Q: The target is pyroglutamyl-peptidase I from Bacteroidales: MTGFEPFGGHPENVSWEVARRVSCRSADGLELAVELLPVSFTRVAHSLHKAVERHAPDVVIMLGQSALTDRVKLERVALNLMDSAMGDNDGYKPNEEPIYSGENNALFTTLPIKRLHAAIVEEGIPAKISNSAGVYVCNRLYYEALRMCRCGAMQALFIHLPLYEEQTTTNSEARRMPMADMVKTIEKIINEVTKDE

The starting design is a 79-residue minibinder: QINIDEALRAFFNFSENLRPEEEFAKAIDEKMDEGDEGYMSLEELKQILDKLEAMIDSGEIQSDFTREVIRQMKEEFGL

Folding the sequences together gives this model.
């Protein structure tokens, strides 16, 4: 499971805070590794590849922060596109640039995203299936993970999370969700994807 | 009804340009609250494609080929 470092003047990133809490609560017999990733178009892929080489995972769950959502977003698809006027933590600002020129325009998760969505909503937690992960570092990571999945049995899913209710931010319009609901969501997803074992 | 996964895959298959694909996916998300089934109506698909065509007309999307993609989508789904 992965989370991101802080970005955009935020002192925290909910994706790492949730990943860390889930890791501390993981059940015996579950092999769960957590990795902190850079908010960098150019470095995130290498960091992912090193994590996959080290852990040889069957499933990669990637978490990202979104100030624009008031609910958990399960991302259906990653696009072969980078575009950011704001730039990453390295100051790189791609302008409608392909991730890999001449490769697939889009890659889709093979995880049972409709079943996962239903399981979250059954717990009373607001969630949706999203058709755009954006074109920032989150999408760059997701495309790389799904590209790796094509060569083997590995599966991957990217999940966008709102900020948690007590989180410090400079964005007064940021959307929020209780931390406990987000932790419960990720634990539920992990349980659903491991049931087939 | 139209399966959103199928509509995305069809558009991505017809399109060779990445910006129109992102705008199509975003337009679905703005129009749809993804329910249990992941479906949209023919009318909703039509409205999304009309929005993309308006973006081409305004210059927000700079791809003449995307008009052909819109035509292929309309043909594929019976619009």
């Amino acid at each position: 499971m992965t989370g991101f470092e802080p970005f955009g003047g935020h002192p925290e990133n909910v994706s790492w805070e949730v990943a860390r809490r889930v890791s501390c609560r993981s059940a015996d017999g579950l092999e769960l590794a957590v990795e902190l990733l850079p908010v960098s178009f150019t470095r995130v892929a290498h960091s992912l590849h090193k994590a996959v080489e080290r852990h040889a995972p069957d499933v990669v769950i990637m978490l990202g922060q979104s100030a624009l959502t008031d609910r958990v977003k399960l991302e259906r698809v990653a696009l072969n596109l980078m575009d950011s006027a704001m730039g990453d933590n390295d100051g790189y600002k791609p302008n409608e640039e392909p991730i890999y020129s001449g490769e697939n325009n889009a890659l889709f998760t093979t995880l049972p995203i409709k079943r996962l969505h239903a399981a979250i909503v059954e717990e009373g937690i607001p969630a949706k299936i999203s058709n755009s992960a954006g074109v920032y570092v989150c999408n760059r990571l997701y495309y790389e993970a799904l590209r790796m999945c094509r060569c083997g049995a590995m599966q991957a899913l990217f999940i966008h999370l709102p900020l948690y209710e007590e989180q410090t931010t400079t964005n007064s319009e940021a959307r929020r969700m209780p931390m406990a609901d987000m932790v419960k969501t990720i634990e539920k997803i992990i349980n659903e994807v491991t049931k087939d074992e | 009804q139209i399966n959103i996964d199928e509509a995305l895959r069809a558009f991505f298959n017809f399109s060779e340009n990445l910006r129109p694909e992102e705008e199509f996916a975003k337009a679905i998300d703005e129009k749809m609250d993804e329910g249990d089934e992941g479906y949209m109506s023919l009318e909703e698909l039509k409205q999304i494609l009309d929005k993309l065509e308006a973006m081409i007309d305004s210059g927000e999307i700079q791809s003449d080929f995307t008009r052909e993609v819109i035509r292929q989508m309309k043909e594929e789904f019976g619009l």

How does it sit on the target?

A: Every structure and every effect on binding described here comes from computation, not from measurement. On the binder's first helix, Leu8, Arg9 and Phe12 gather around target Phe108, while Asp5 pairs with target Arg76. The second helix runs from Leu18, beside target Leu81 and Pro98, to Asp29, against the target's Ser130 to Ser132 stretch. The following loop reaches target Lys114 and Ile129.

Q: Binder Leu8 rests on target Phe108 and Asn131, Leu18 on target Asn80, Leu81, Pro98 and Asn105, and Asp36 grazes target Lys114 and His117. How does L8F/L18V/D36L look for binding?

A: Very poor; predicted binding deteriorates sharply. The mutant has no reliable placement, so its contacts cannot show which substitution is responsible.

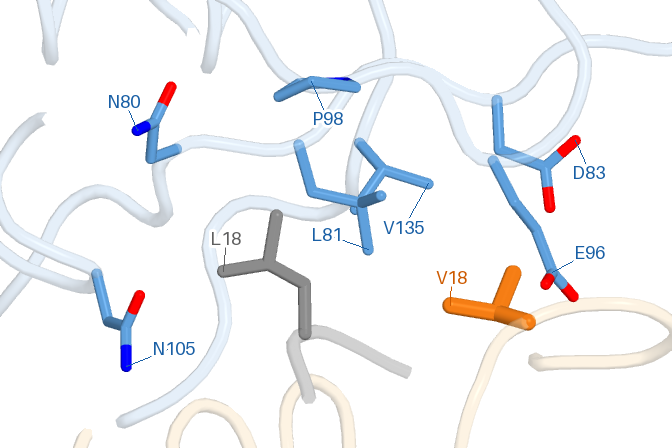
L18V overlaid on the parent's pose near target Leu81, Pro98 and Asn105, with the old side chain gray, the new one orange and target residues blue. Only one of the repeated predictions is pictured each time, with dashes for its possible hydrogen bonds; a bond that most other predictions lack is treated as absent in the text.

Q: The backbone of binder Glu37 hydrogen-bonds to target Lys114. Is E37Y bad news for binding?

A: No, the prediction is neither good nor bad, and the parent stays. Tyr37 lies against target His117, Lys128 and Ile129, and its backbone bonds to target Arg76 instead. The gains and losses may roughly cancel.

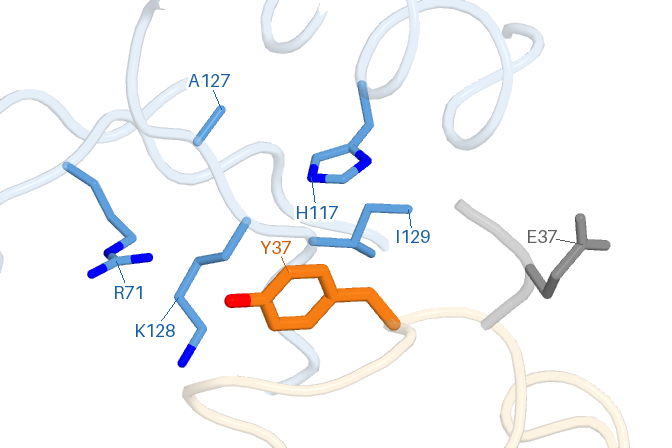
E37Y near target His117, Lys128 and Ile129, with the parent overlaid on the new pose.

Q: Is the L18I mutant, which alters only the leucine facing target Asn80, Leu81, Pro98 and Asn105, a stronger binder?

A: No, it is predicted to be weaker. Ile18 loses target Pro98, and binder Glu22 loses its hydrogen bond to target Ser132. Isoleucine branches closer to the backbone, which probably fits this patch less well.

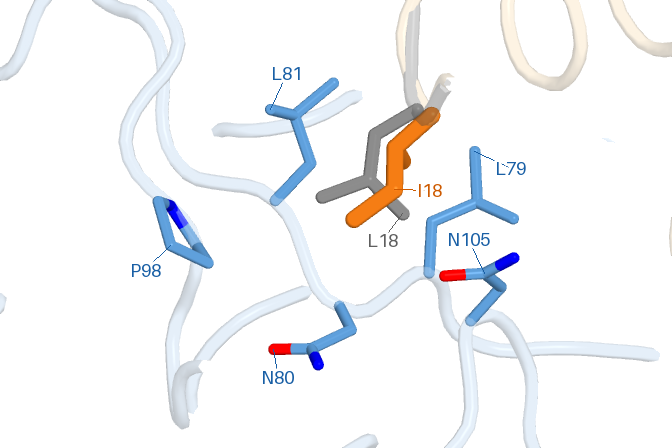
L18I among target Asn80, Leu81, Pro98 and Asn105.

Q: How does L8W/D29E/G35Q look for binding?

A: In the parent, Leu8 touches target Phe108 and Asn131, Asp29 hydrogen-bonds to target Ser130, Asn131 and Ser132, and Gly35 skims target His117. Changing them makes modelled binding far worse. No dependable complex emerges, leaving the cause open.

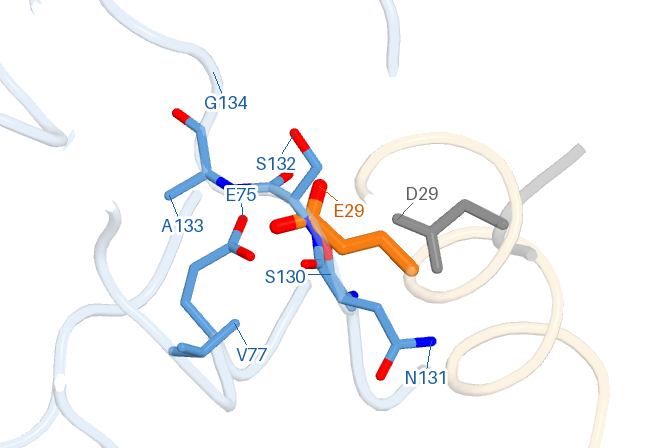
D29E overlaid on the parent's pose beside target Ser130, Asn131 and Ser132.

Q: Binder Asp5 forms a salt bridge with target Arg76. Is D5T bad news?

A: Yes, very bad news for predicted binding, and the mutant finds no convincing position. Threonine is uncharged, so losing the attraction to arginine is a likely reason.

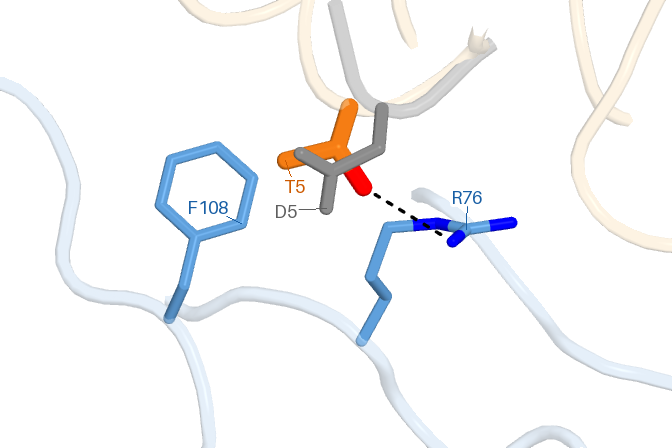
D5T beside target Arg76 and Phe108.

Q: Binder Ile4 brushes target Arg76 and Asn131, Glu21 hydrogen-bonds to target Asn105, and Glu22 lies on target Leu79 and Val135 while bonding to Ser132. Is I4L/E21W/E22K a stronger binder?

A: No, it is expected to be much weaker, with an uncertain placement. Added bulk at 21 or the reversed charge at 22 could be responsible, but the effects cannot be separated.

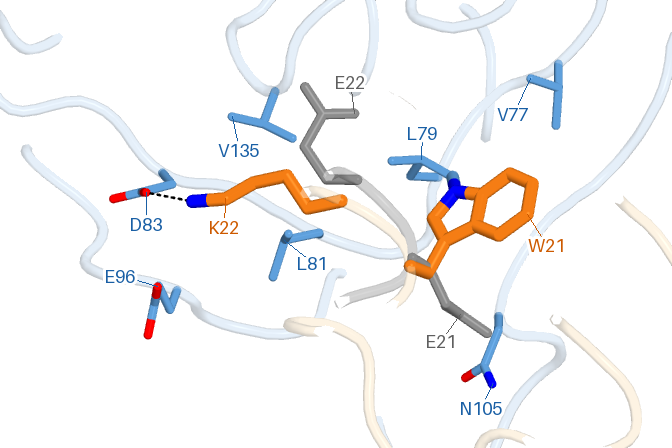
E22K and E21W near target Leu79, Leu81, Asn105 and Val135.

Q: Binder Ala25 sits against target Asn131, which binder Ile28 only just reaches, and Glu37 has its backbone bond to target Lys114. How does A25L/I28A/E37D look?

A: Very poor; computed binding falls steeply, and no trustworthy arrangement remains. Leucine might crowd a spot where alanine fits, though that substitution is not isolated.

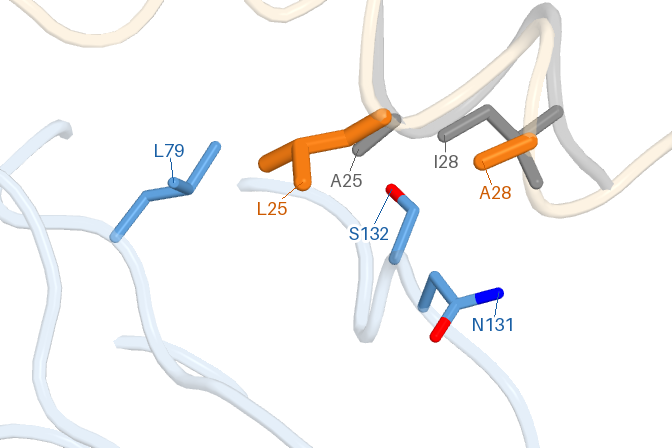
A25L and I28A near target Leu79, Asn131 and Ser132.

Q: Binder Asp29 hydrogen-bonds to the side chains of target Ser130 and Asn131 and the backbone of Asn131 and Ser132. Is D29E alone bad news?

A: Yes, predicted binding is far worse, with no settled placement. Glutamate keeps the charge but is a carbon longer, suggesting that these bonds need a precise reach. This substitution could be enough to explain the L8W/D29E/G35Q result.

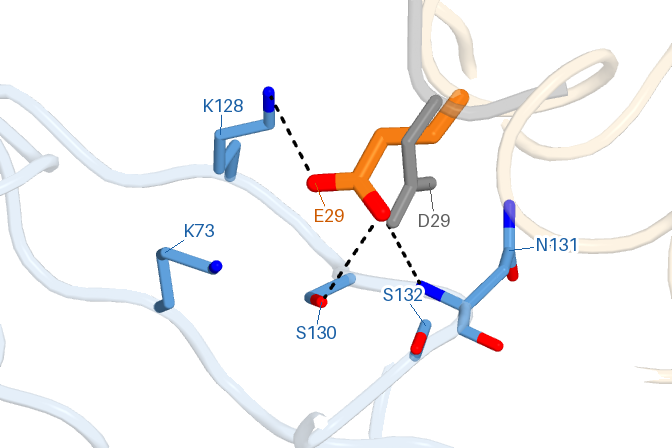
D29E with target Lys128, Ser130, Asn131 and Ser132.

Q: Does D29M, replacing that same hydrogen-bonding aspartate, give a stronger binder?

A: No, a much weaker one by prediction, and its position is again unclear. Methionine is longer and largely nonpolar, so it presumably leaves the target's hydrogen-bond donors without a good partner.

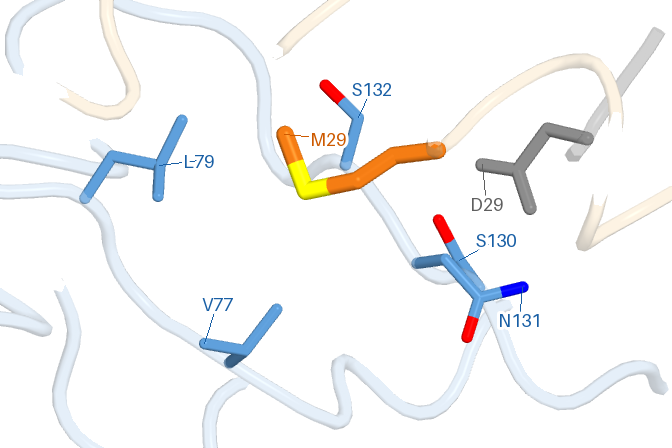
D29M overlaid on the parent's pose near target Ser130, Asn131 and Ser132.

Q: How does I4V/L18A/Y39H look for binding?

A: Binder Leu18 fills the patch around target Leu81, while Ile4 grazes target Arg76 and Asn131, and Tyr39 grazes target Lys114. The mutant looks poor; predicted binding deteriorates. Val4 and His39 keep those marginal contacts, but Ala18 reaches only target Leu81. Lost packing at 18 is the likeliest cause, although the other substitutions may contribute.

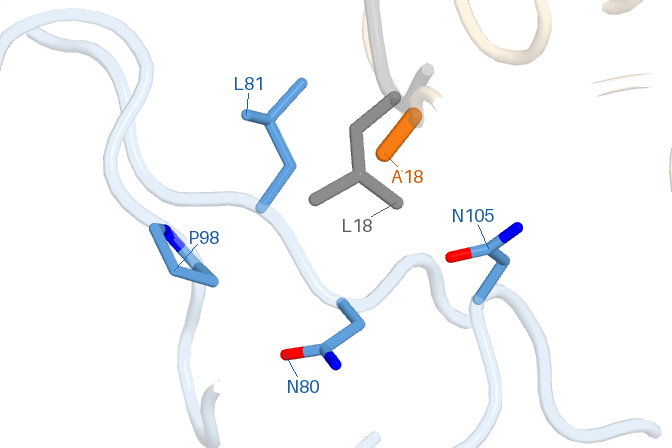
L18A facing target Asn80, Leu81, Pro98 and Asn105.

Q: Gly38, in the binder's loop, has no lasting contact with the target. Is G38N bad news?

A: No, it's good news: predicted binding improves, and this mutant becomes the parent. Asn38 rests against target Lys114. Binder Glu37 gains a backbone bond to target Arg76 and contact with His117, and the backbone of binder Phe12 bonds to target Asn105. Replacing a flexible glycine may steady the loop as well as add a contact.

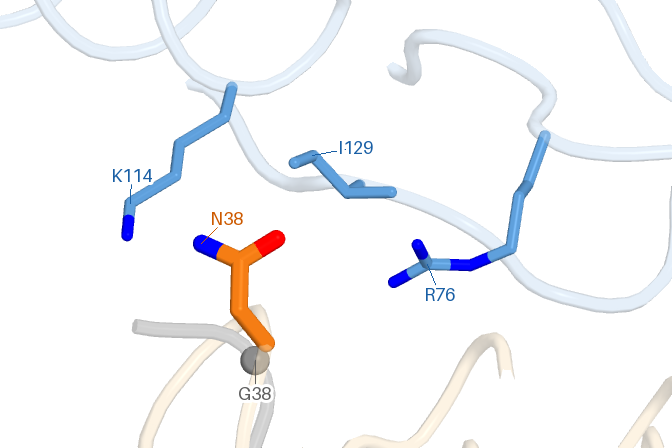
G38N near target Arg76, Lys114 and Ile129.

Q: Binder Glu37 now lies on target His117, Lys128 and Ile129, bonding to Arg76 and the Ile129 backbone. Binder Gln1 and Phe14 make no consistent contact. Is Q1N/F14L/E37P a stronger binder?

A: No, it is modelled as weaker. Pro37 keeps the bond to target Arg76 but loses the Lys128 contact and the bond to Ile129. Proline's lack of a polar side chain may explain this, though F14L could also affect the binder's own packing.

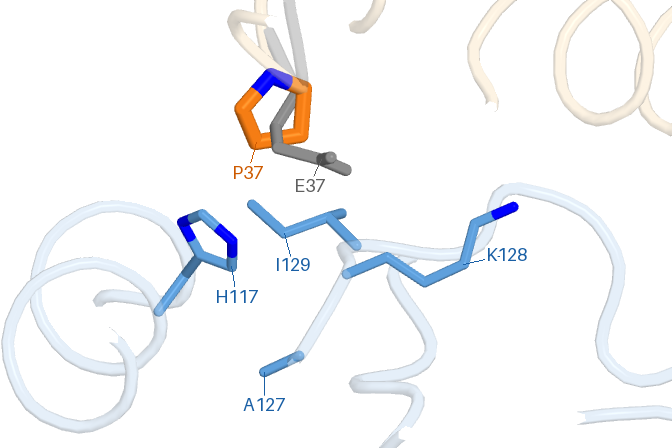
E37P beside target His117, Lys128 and Ile129.

Q: Binder Phe12 covers target Val77, Leu79, Ala106 and Phe108, Leu18 occupies its usual patch, and Glu21 touches target Leu79 and bonds to Asn105. How does F12L/L18F/E21S look?

A: Very poor; predicted binding drops a long way. Leu12 loses target Val77 and Leu79, Phe18 misses target Pro98, and Ser21 loses the bond to target Asn105. Binder Ala25 also leaves target Ser132. Several losses of fit probably add up.

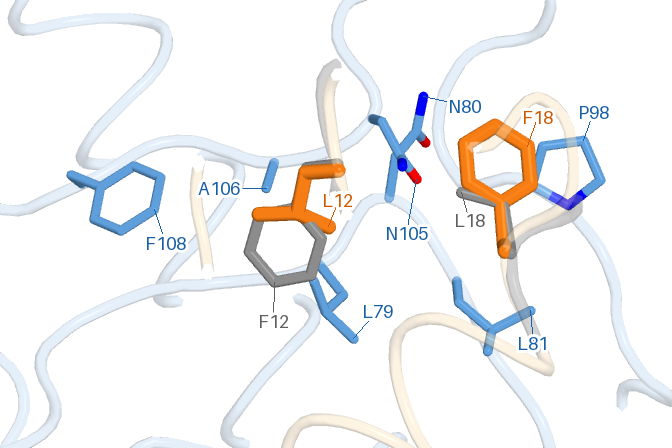
F12L and L18F near target Leu79, Leu81, Pro98 and Phe108.

Q: F12Y/L18A/Y39D changes the same hydrophobic pair, plus the tyrosine that skims target Lys114. Is that bad news?

A: Yes, computed binding is far weaker. Tyr12 loses target Val77 and its backbone bond to Asn105, Ala18 retains only target Leu81, and Asp39 makes no regular contact. Binder Asp5 also loses its bridge to target Arg76, and binder Asp29 its bond to target Ser130. The whole interface may shift, with no single substitution clearly to blame.

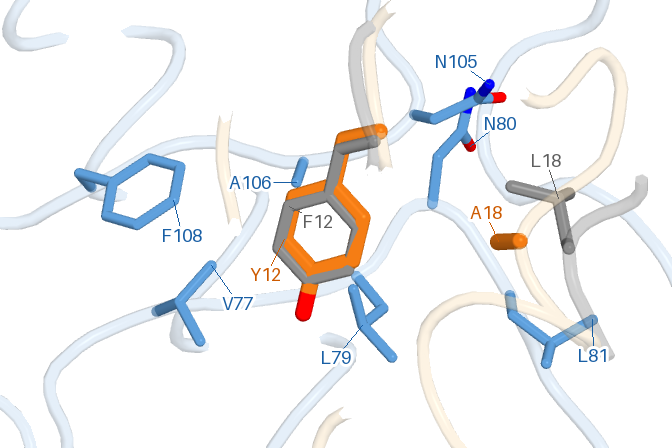
F12Y and L18A near target Val77, Leu81, Asn105 and Phe108.

Q: Binder Leu8 meets target Phe108 and Asn131, Asp29 holds target Ser130 to Ser132, and Gln62 has no stable contact. Is L8R/D29L/Q62R a stronger binder?

A: No, it is predicted to be far weaker and cannot be placed reliably. Leucine cannot supply aspartate's hydrogen bonds, which fits the earlier results at 29, and a charge at 8 may add to the cost.

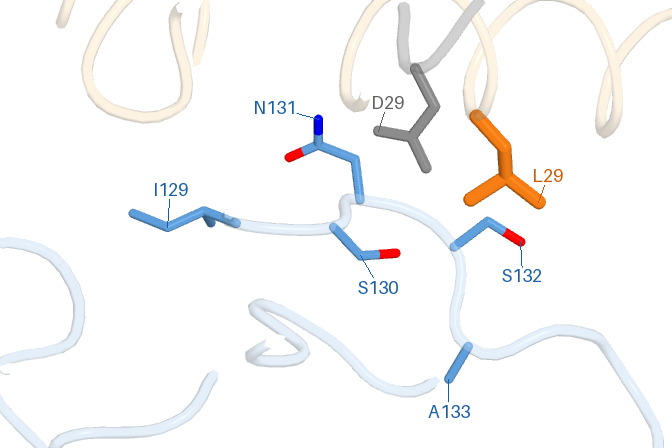
D29L overlaid on the parent's pose beside target Ser130, Asn131 and Ser132.

Q: Binder Asp5 pairs with target Arg76, while Leu8 and Arg9 lean on target Phe108. How does D5Q/L8E/R9M look?

A: Very poor; expected binding deteriorates greatly, with no clear bound arrangement. Neutralizing the salt bridge and putting an acid against an aromatic ring are both plausible causes.

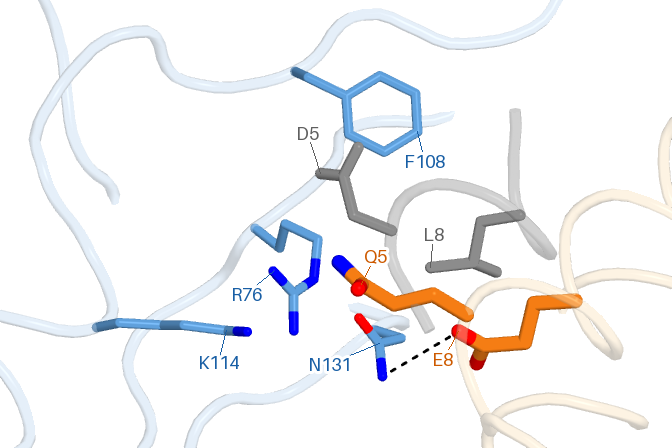
L8E and D5Q near target Arg76, Phe108 and Asn131.

Q: Is D5E/E22Y/E37D bad news for binding?

A: The parent's Asp5 pairs with target Arg76, its Glu22 meets target Leu79, Val135 and Ser132, and its Glu37 lies on target His117, Lys128 and Ile129. The change is good news: predicted binding improves, and the mutant becomes the parent. Glu5 keeps the salt bridge and also touches target Phe108. Tyr22 gives up the bond to target Ser132 but spreads over Leu79, Leu81, Gly134 and Val135. Asp37 adds a hydrogen bond to target His117 and a salt bridge with Lys128.

Elsewhere, the backbone of binder Met32 bonds to target Lys128, while binder Arg19, Ala25 and Asp33 lose interactions with target Asp83, Ser132 and Lys128, respectively. Broader packing and the new polar contacts probably outweigh those losses, but no substitution can take the credit alone.

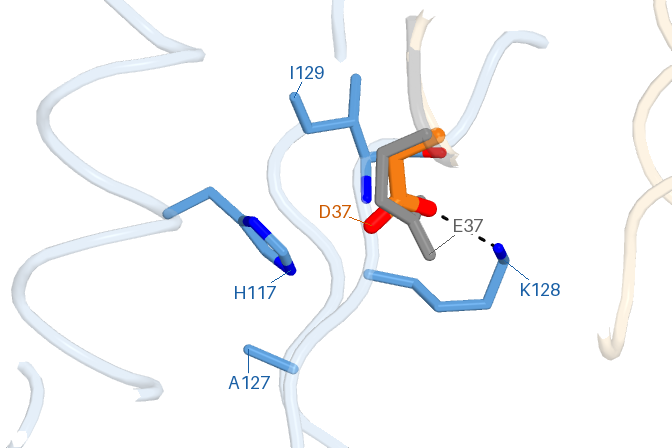
E37D beside target His117, Ala127, Lys128 and Ile129.

Q: Which design is best overall?

A: The one carrying D5E/E22Y/E37D/G38N, with a confidently modelled interface and far better predicted binding than the start: QINIEEALRAFFNFSENLRPEYEFAKAIDEKMDEGDDNYMSLEELKQILDKLEAMIDSGEIQSDFTREVIRQMKEEFGL

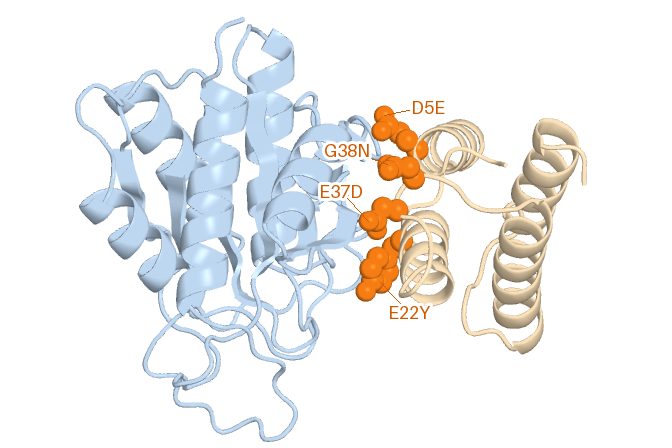
The final complex, with the target pale blue, the binder pale orange and the side chains changed by D5E/E22Y/E37D/G38N as orange spheres.

Q: What does this target want from a binder?

A: The predictions favor aspartate at binder position 29, bonding to target Ser130 to Ser132, and an acid of either length at 5, facing target Arg76. They favor leucine at 18, against target Leu81 and Pro98. Binder Leu8 and Phe12 around target Phe108, Glu21 by target Asn105 and a small Ala25 also seem worth keeping, though that evidence comes only from combined substitutions.

The predicted gains come from asparagine at 38, beside target Lys114, and from the combination of glutamate at 5, tyrosine at 22 over a largely nonpolar patch, and aspartate at 37 near target His117 and Lys128. The predictions argue against lengthening or neutralizing binder Asp29, removing the charge at 5, and shrinking or reshaping Leu18. At 18 and 29, even a close chemical relative is expected to weaken binding.